The starting design was a nanobody directed at Pseudomonas secretion protein G from Morganella.

Target: MTDYSDERLLAEISLAGILAGKYQEAESIATWLLTQDKKYHESGKLIMVTSWHACKRYTDIINLLSEECSASLLPFKALSEYHIGLNHTLKNTIKTLKSDGNNELMAFAKQFEEDLFL

Starting nanobody: QVQLVESGGGLVQAGGSLRLSCAASGRTFGIFAMGWFRQAPGKERESVAAISLSGSSTHYADSVKGRFTISRDNSKNTVYLQMNSLKPEDTAVYYCAAMIGSLGTGWGPVLYWGQGTQVTVSS

Backbone model:
């Protein structure tokens, strides 16, 4: 079982790999993390949605984040909902960010709402 | 979606300064944390500096702390990197990046990249 420091290293390596266009490699690591204890699922989801966003796979991101979604992943859901035009769902995601997010995520939600006249 | 264009690179002597600019287009610039990354020949791209979407939080690589300053002007959709006390090891292509959040290090996953601007520091 990977400990926390190994999980963080794998996430950092995977995100760097996505920068270099190594999507398949990053997604393999993400898939493995998603088969581990729930405490590793956040990193697995982050890697997966980052790779999928680079590939414009917005529906896949929304599906992955539809059941349970930490506040830190909600910006990916919101951006995906925006790209495919799910305006009602997007408004709900923004509302959640305002209530559950830290200062940075709340600022994200407010700015997104303003820029899009939501 | 967001298009990022860097400028301000060039050739400078060691000890000199440069200011890089990154002009962004697109409706949603203000929702992104912004950063600068660099890639020297034969090396992996590495993080240099990041700034939160509000500008309230900044982060720097240890190798540039005290010498580089990141800032942003959301009214102009622009991010800056002020680079002082430049060294030959700062020679690289510098990339502007738009990011969402971070995993607690000030560096989030990058969603959009600029094309890069070359910085060359001669001894």
């Amino acid at each position: 079982m990977t400990d926390y420091s190994d999980e963080r290293l794998l996430a950092e390596i995977s995100l760097a790999g996505i920068l270099a266009g190594k999507y398949q490699e990053a997604e393999s690591i993400a898939t493995w993390l998603l088969t581990q204890d729930k405490k590793y699922h956040e990193s697995g989801k982050l890697i997966m949605v980052t790779s999928w966003h680079a590939c414009k796979r917005y529906t896949d991101i929304i599906n992955l984040l539809s059941e349970e979604c930490s506040a830190s992943l909600l910006p990916f859901k919101a951006l995906s909902e925006y790209h495919i035009g799910l305006n009602h769902t997007l408004k709900n995601t923004i509302k959640t960010l305002k209530s559950d997010g830290n200062n940075e995520l709340m600022a994200f939600a407010k700015q997104f709402e303003e820029d899009l006249f939501l | 979606q967001v298009q990022l264009v860097e400028s301000g690179g060039g050739l400078v002597q060691a000890g000199g300064s440069l200011r890089l600019s990154c002009a962004a287009s697109g409706r949603t610039f203000g929702i992104f944390a912004m950063g600068w990354f660099r890639q020297a020949p034969g090396k992996e791209r590495e993080s240099v500096a990041a700034i939160s979407l509000s500008g309230s939080s900044t982060h720097y690589a240890d190798s540039v702390k005290g010498r580089f300053t990141i800032s942003r002007d959301n009214s102009k959709n622009t991010v800056y990197l002020q680079m002082n006390s430049l060294k030959p090891e700062d020679t690289a292509v510098y990339y502007c990046a738009a990011m969402i959040g971070s995993l607690g290090t000030g560096w989030g996953p990058v969603l959009y990249w600029g094309q890069g601007t070359q910085v060359t520091v001669s001894s």

It sat on a largely helical surface. With each chain numbered sequentially, CDR1 placed Ile31 against target Phe108, Gln111 and Phe112, and Phe32 against target Leu79. CDR2 contributed Leu53, while CDR3 stretched across target Arg8, Leu19, Leu46, Thr50, His53, Pro75 and Phe76. Framework Trp113 also rested on target Leu19. All structures and binding effects described here were computed, not measured. Each step made replacements in the best nanobody so far, the baseline.

Thr28→Tyr/Ile31→Val, both in CDR1, underperformed the starting design in silico. Thr28 had grazed target Phe112, Asp115 and Leu116, beside the aromatic patch occupied by Ile31. The pair enlarged a peripheral side chain and shortened a packed one, but no reliable pose emerged to show which mattered.

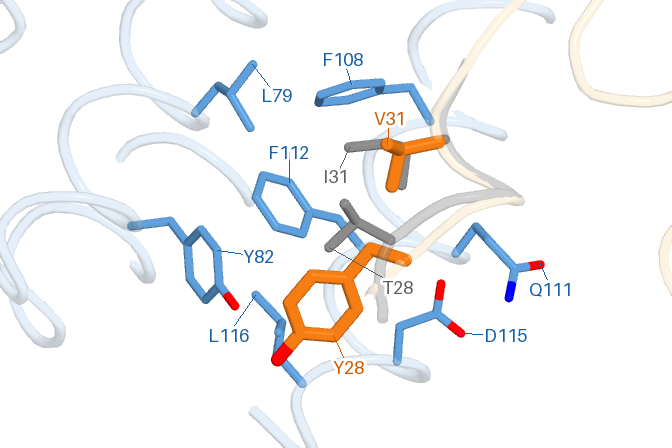
Thr28→Tyr/Ile31→Val overlaid on the earlier pose, with old side chains gray, new ones orange and target residues, including Phe108 and Phe112, blue. Here and below, any dashes link polar atoms that lie close in one sampled model; the text goes by what most predictions agree on, which may be fewer bonds.

Gly30→Tyr/Leu111→Ile was predicted to be damaging. Gly30 in CDR1 had skimmed target Gln111, and Leu111 in CDR3 had leaned on target His53. The variant could not be placed confidently; lost glycine flexibility or isoleucine's branching near the backbone may have disturbed the fit.

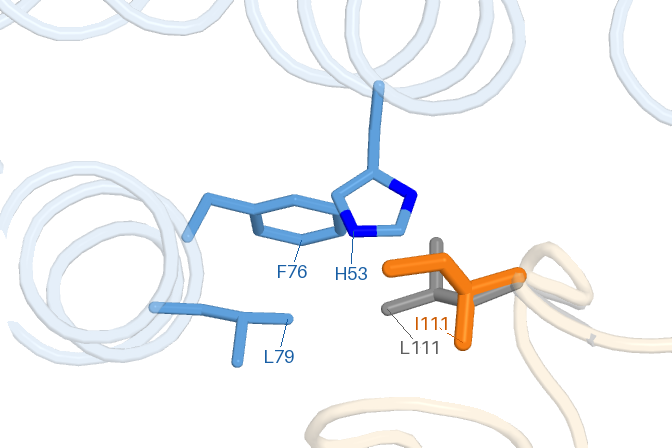
Leu111→Ile on the earlier pose, near target His53, Phe76 and Leu79.

The CDR3 pair Leu103→Phe/Leu111→Tyr also underperformed in silico. Leu103 had touched target Leu46 and hydrogen-bonded through its backbone to target Arg8. Rigid rings may have fitted poorly where leucines had sat, although the new contacts remained undefined.

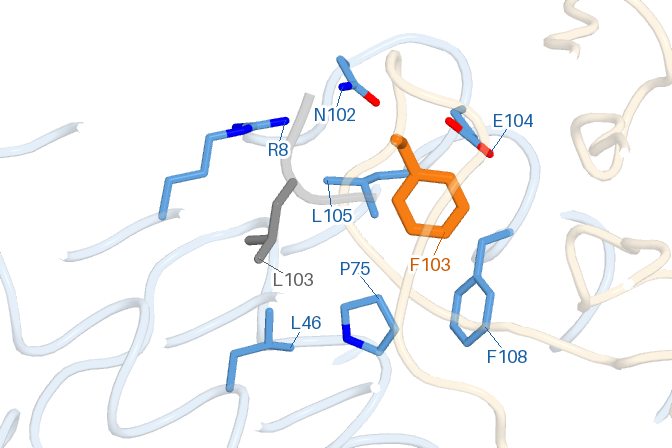
Leu103→Phe on the earlier pose, with target Arg8, Leu46 and Leu105.

For Ile31→Leu/Pro109→Glu, the prediction was damage, with no dependable pose. Leucine preserved the hydrophobic character of position 31. Pro109 in CDR3 had nestled against target Leu46, Thr50 and Phe76, a mostly nonpolar patch where burying a carboxylate would probably be costly.

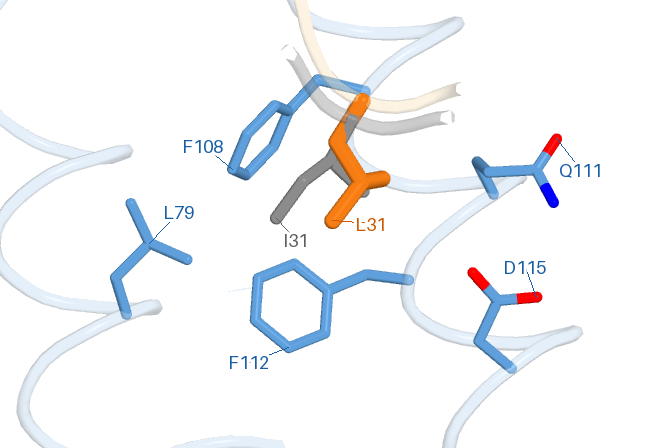
Ile31→Leu beside target Phe108, Gln111 and Phe112.

Met99→Glu/Pro109→Leu fell below the baseline in silico. Met99 in CDR3 had no persistent target partner, so a charge there might have acted through loop shape. Leucine kept position 109 nonpolar but removed proline's backbone restraint. The resulting arrangement was uncertain.

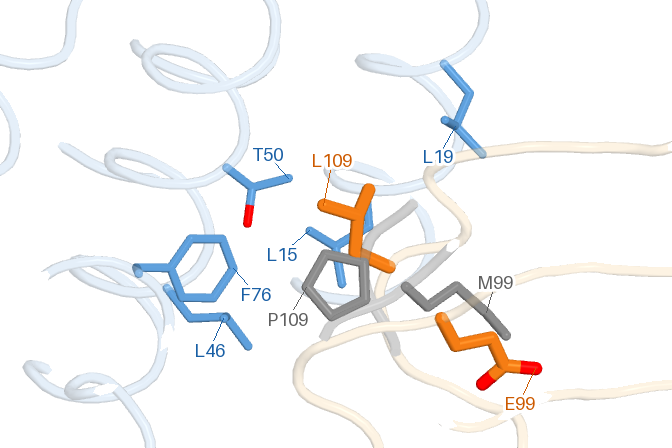
Met99→Glu/Pro109→Leu with target Leu19, Leu46, Thr50 and Phe76.

Arg27→Gly/Pro109→Leu was likewise predicted to be damaging. Arg27 in CDR1 had only brushed target Asp115. Adding a glycine while removing a proline could have loosened two loops at once, though no trustworthy pose was available to support this.

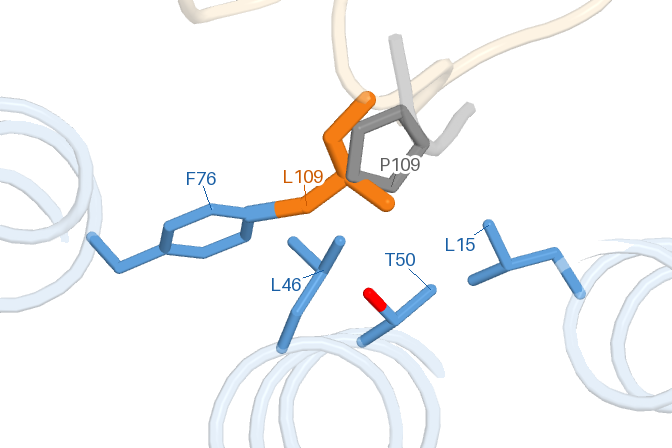
Pro109→Leu beside target Leu15, Leu46, Thr50 and Phe76.

Ile31→Pro/Pro109→Thr underperformed in silico and left the binding geometry unresolved. Both original residues had lain against target phenylalanines. Proline might have bent CDR1 away from target Phe108, while threonine brought a hydroxyl to the position facing target Leu46 and Phe76.

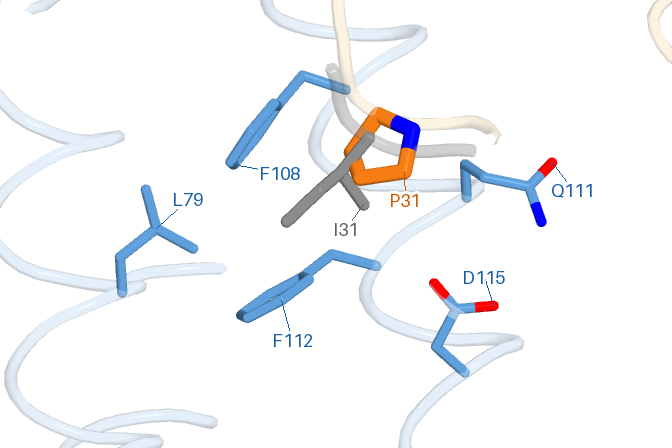
Ile31→Pro beside target Phe108, Gln111 and Phe112.

The next step, Gly104→Gln/Leu111→Asn, was computed to be damaging. Gly104 in CDR3 had made glancing contact with target Arg8. Glutamine may have crowded that spot, or polar asparagine may have substituted poorly for leucine against target His53; the model was too uncertain to say.

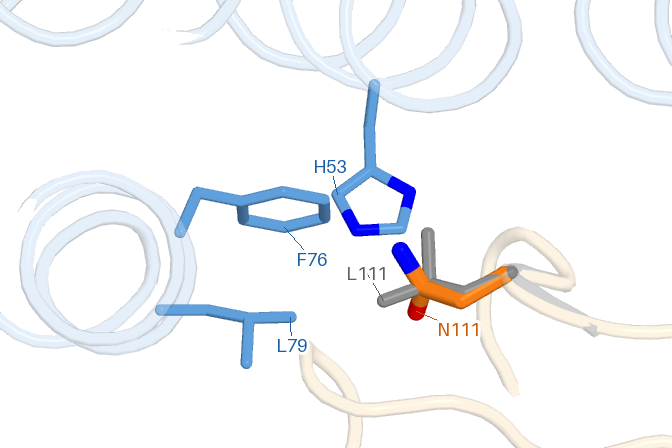
Leu111→Asn on the earlier pose, near target His53, Phe76 and Leu79.

At the same positions, Gly104→Tyr/Leu111→Phe underperformed in silico too, again without a credible pose. Phenylalanine could in principle stack on target His53, yet neither the polar nor the aromatic pair had helped. Their shared loss of Gly104 was one possible cause.

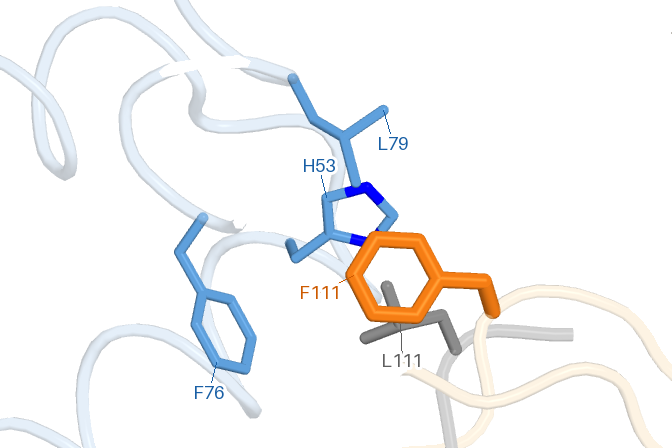
Leu111→Phe beside target His53, Phe76 and Leu79.

Damage was also predicted for Leu53→Phe/Pro109→Leu. Leu53 had lain along target Glu104, Ala107 and Phe108, and the placement of its larger successor was unclear. Pro109→Leu had now fared badly with three different partners, suggesting, without isolating, a preference for proline's compact ring.

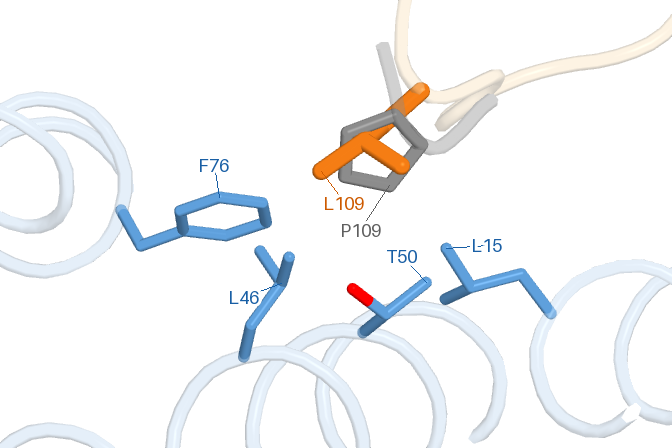
Pro109→Leu with target Leu46, Thr50 and Phe76.

Ile31→Val/Leu111→Tyr underperformed the baseline in silico. Valine offered less hydrocarbon to target Phe108 and Phe112, while tyrosine needed more room by target His53. Without a settled pose, contacts could not explain the result.

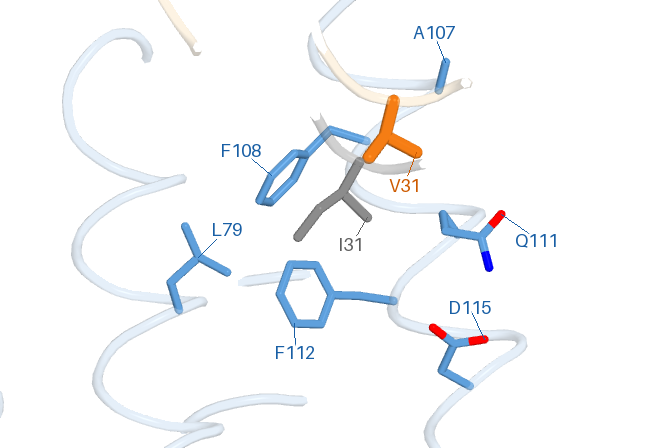
Ile31→Val among target Leu79, Phe108, Gln111 and Phe112.

Ile31→Pro/Tyr112→Trp was predicted to be damaging and gave no convincing complex. Tyr112 in CDR3 had lightly touched target His53 and His83. Tryptophan removed its hydroxyl and added bulk, while proline removed a backbone hydrogen-bond donor from CDR1; either might have hurt.

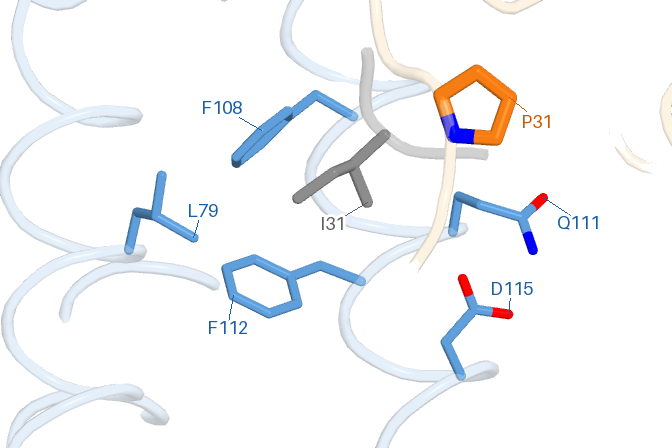
Ile31→Pro on the earlier pose, near target Phe108, Gln111 and Phe112.

Thr28→Met/Ile31→Leu was predicted to be tolerated, roughly matching the baseline. Met28 packed against target Tyr82 and Phe112, where threonine had made only marginal contact, and Leu31 kept isoleucine's partners. The backbone hydrogen bond from binder Leu103 to target Arg8 disappeared, perhaps offsetting the added packing. The starting design remained the baseline.

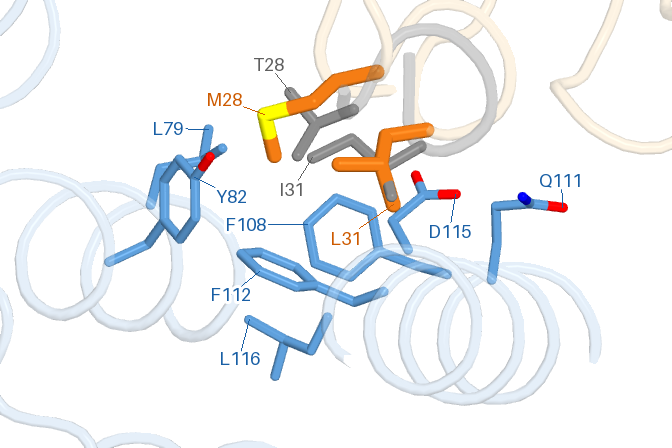
Thr28→Met/Ile31→Leu with target Tyr82, Phe108, Gln111 and Phe112.

Arg27→Lys/Gly101→Leu outperformed the starting design in silico and became the baseline. Lys27 stayed peripheral, brushing target Tyr82, Asp115 and Leu116. In CDR3, Gly101 had lacked a steady partner, whereas Leu101 settled against target Glu104 and Leu105. Covering this helical surface with a nonpolar side chain plausibly outweighed losing the hydrogen bond between binder Leu103 and target Arg8, although neither replacement was tested alone.

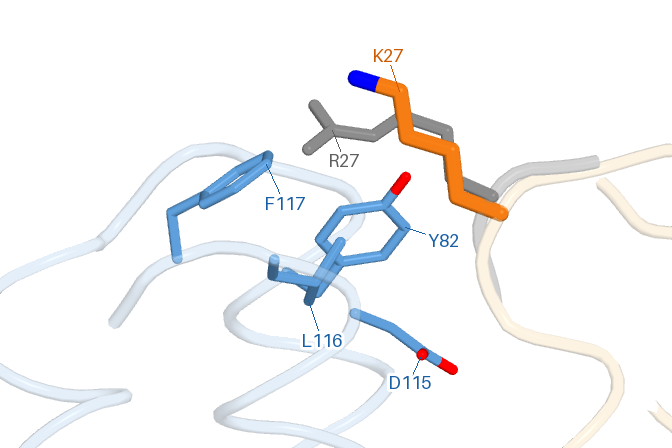
Arg27→Lys near target Tyr82, Asp115, Leu116 and Phe117.

On this new baseline, Ile100→Val/Pro109→Asn was predicted to be damaging. Ile100 in CDR3 had covered target Pro75 and Phe76, and Pro109 had met target Leu15, Leu46 and Phe76. Trimming one and making the other polar may have eroded the hydrophobic packing around that phenylalanine, though the variant's placement was unreliable.

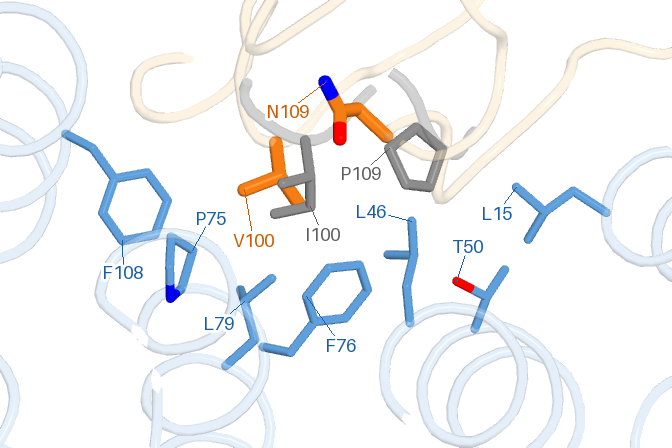
Ile100→Val/Pro109→Asn with target Leu15, Leu46, Pro75 and Phe76.

Ile31→Val/Phe32→Tyr performed about level with the baseline in silico and was not retained. Val31 still met target Phe108, Gln111 and Phe112, and Tyr32 still lay on target Leu79. Valine thus appeared acceptable here, hinting that its earlier setbacks owed more to the accompanying replacements or the older baseline.

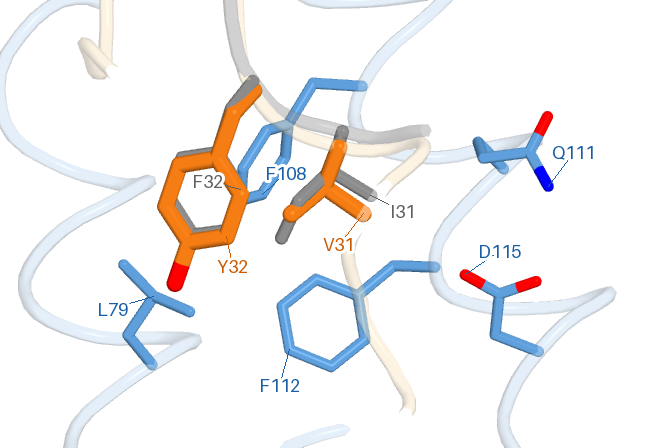
Ile31→Val/Phe32→Tyr beside target Leu79, Phe108, Gln111 and Phe112.

Ser102→His/Thr105→Tyr, both in CDR3, outperformed the baseline in silico by a wide margin and was kept. Ser102 had held no stable contact; His102 hydrogen-bonded to target Glu42 and packed against it and target Leu46, Ser72 and Leu73. Thr105 had skimmed target Arg8, whereas Tyr105 rested on target Leu46. Rings bearing polar groups probably suited this mixed surface, though their separate contributions were unknown. Elsewhere, binder Leu101 gained target Phe108, binder Leu103 gained target Asn102 and Glu104, and binder Leu53 lost target Ala107.

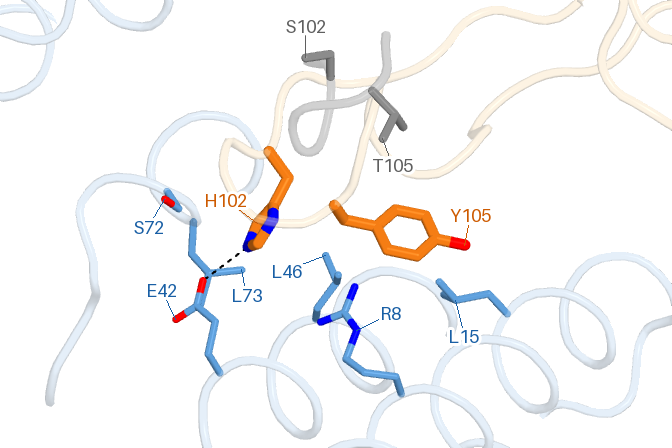
Ser102→His/Thr105→Tyr, with the old binder overlaid on the new pose, near target Arg8, Glu42, Leu46, Ser72 and Leu73.

The best design overall carried Arg27→Lys/Gly101→Leu/Ser102→His/Thr105→Tyr. It far outperformed the starting nanobody in silico, and its interface was modelled with confidence.

Final nanobody: QVQLVESGGGLVQAGGSLRLSCAASGKTFGIFAMGWFRQAPGKERESVAAISLSGSSTHYADSVKGRFTISRDNSKNTVYLQMNSLKPEDTAVYYCAAMILHLGYGWGPVLYWGQGTQVTVSS

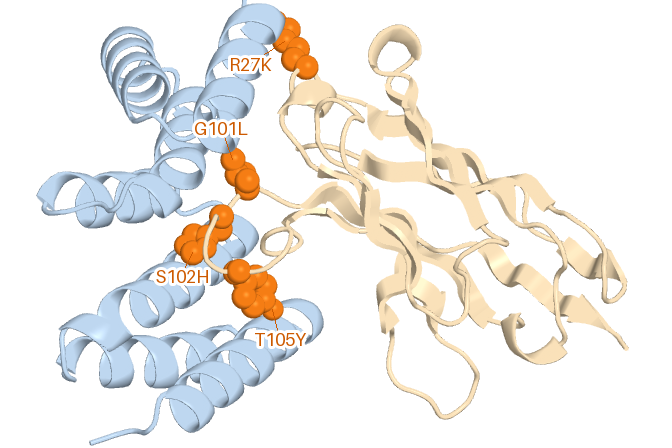
The final complex, with the target pale blue, the binder pale orange and side chains differing from the start as orange spheres.

The predictions favored a binder whose CDR3 covered the target helices with hydrophobic side chains: Ile100 on target Pro75, Phe76 and Leu79, Leu101 and Leu103 around target Glu104 and Leu105, Pro109 on target Leu46 and Phe76, and Leu111 on target His53 and Phe76. The largest predicted gain paired a hydrogen-bonding ring at position 102, facing target Glu42, with an aromatic at 105, facing target Leu46. Hydrogen bonds from the binder's Gly104 backbone to target Arg8, and from its Tyr112 to target His53, accompanied this packing.

Outside CDR3, the favored designs kept an aliphatic residue at 31, an aromatic at 32, Leu53 and framework Trp113, while conservative changes at 31 and 32 brought no net predicted gain. The predictions disfavored pairs that replaced Pro109, Leu111 or Gly104, or put proline at 31, so these are best avoided, with the caution that each was seen only alongside another replacement.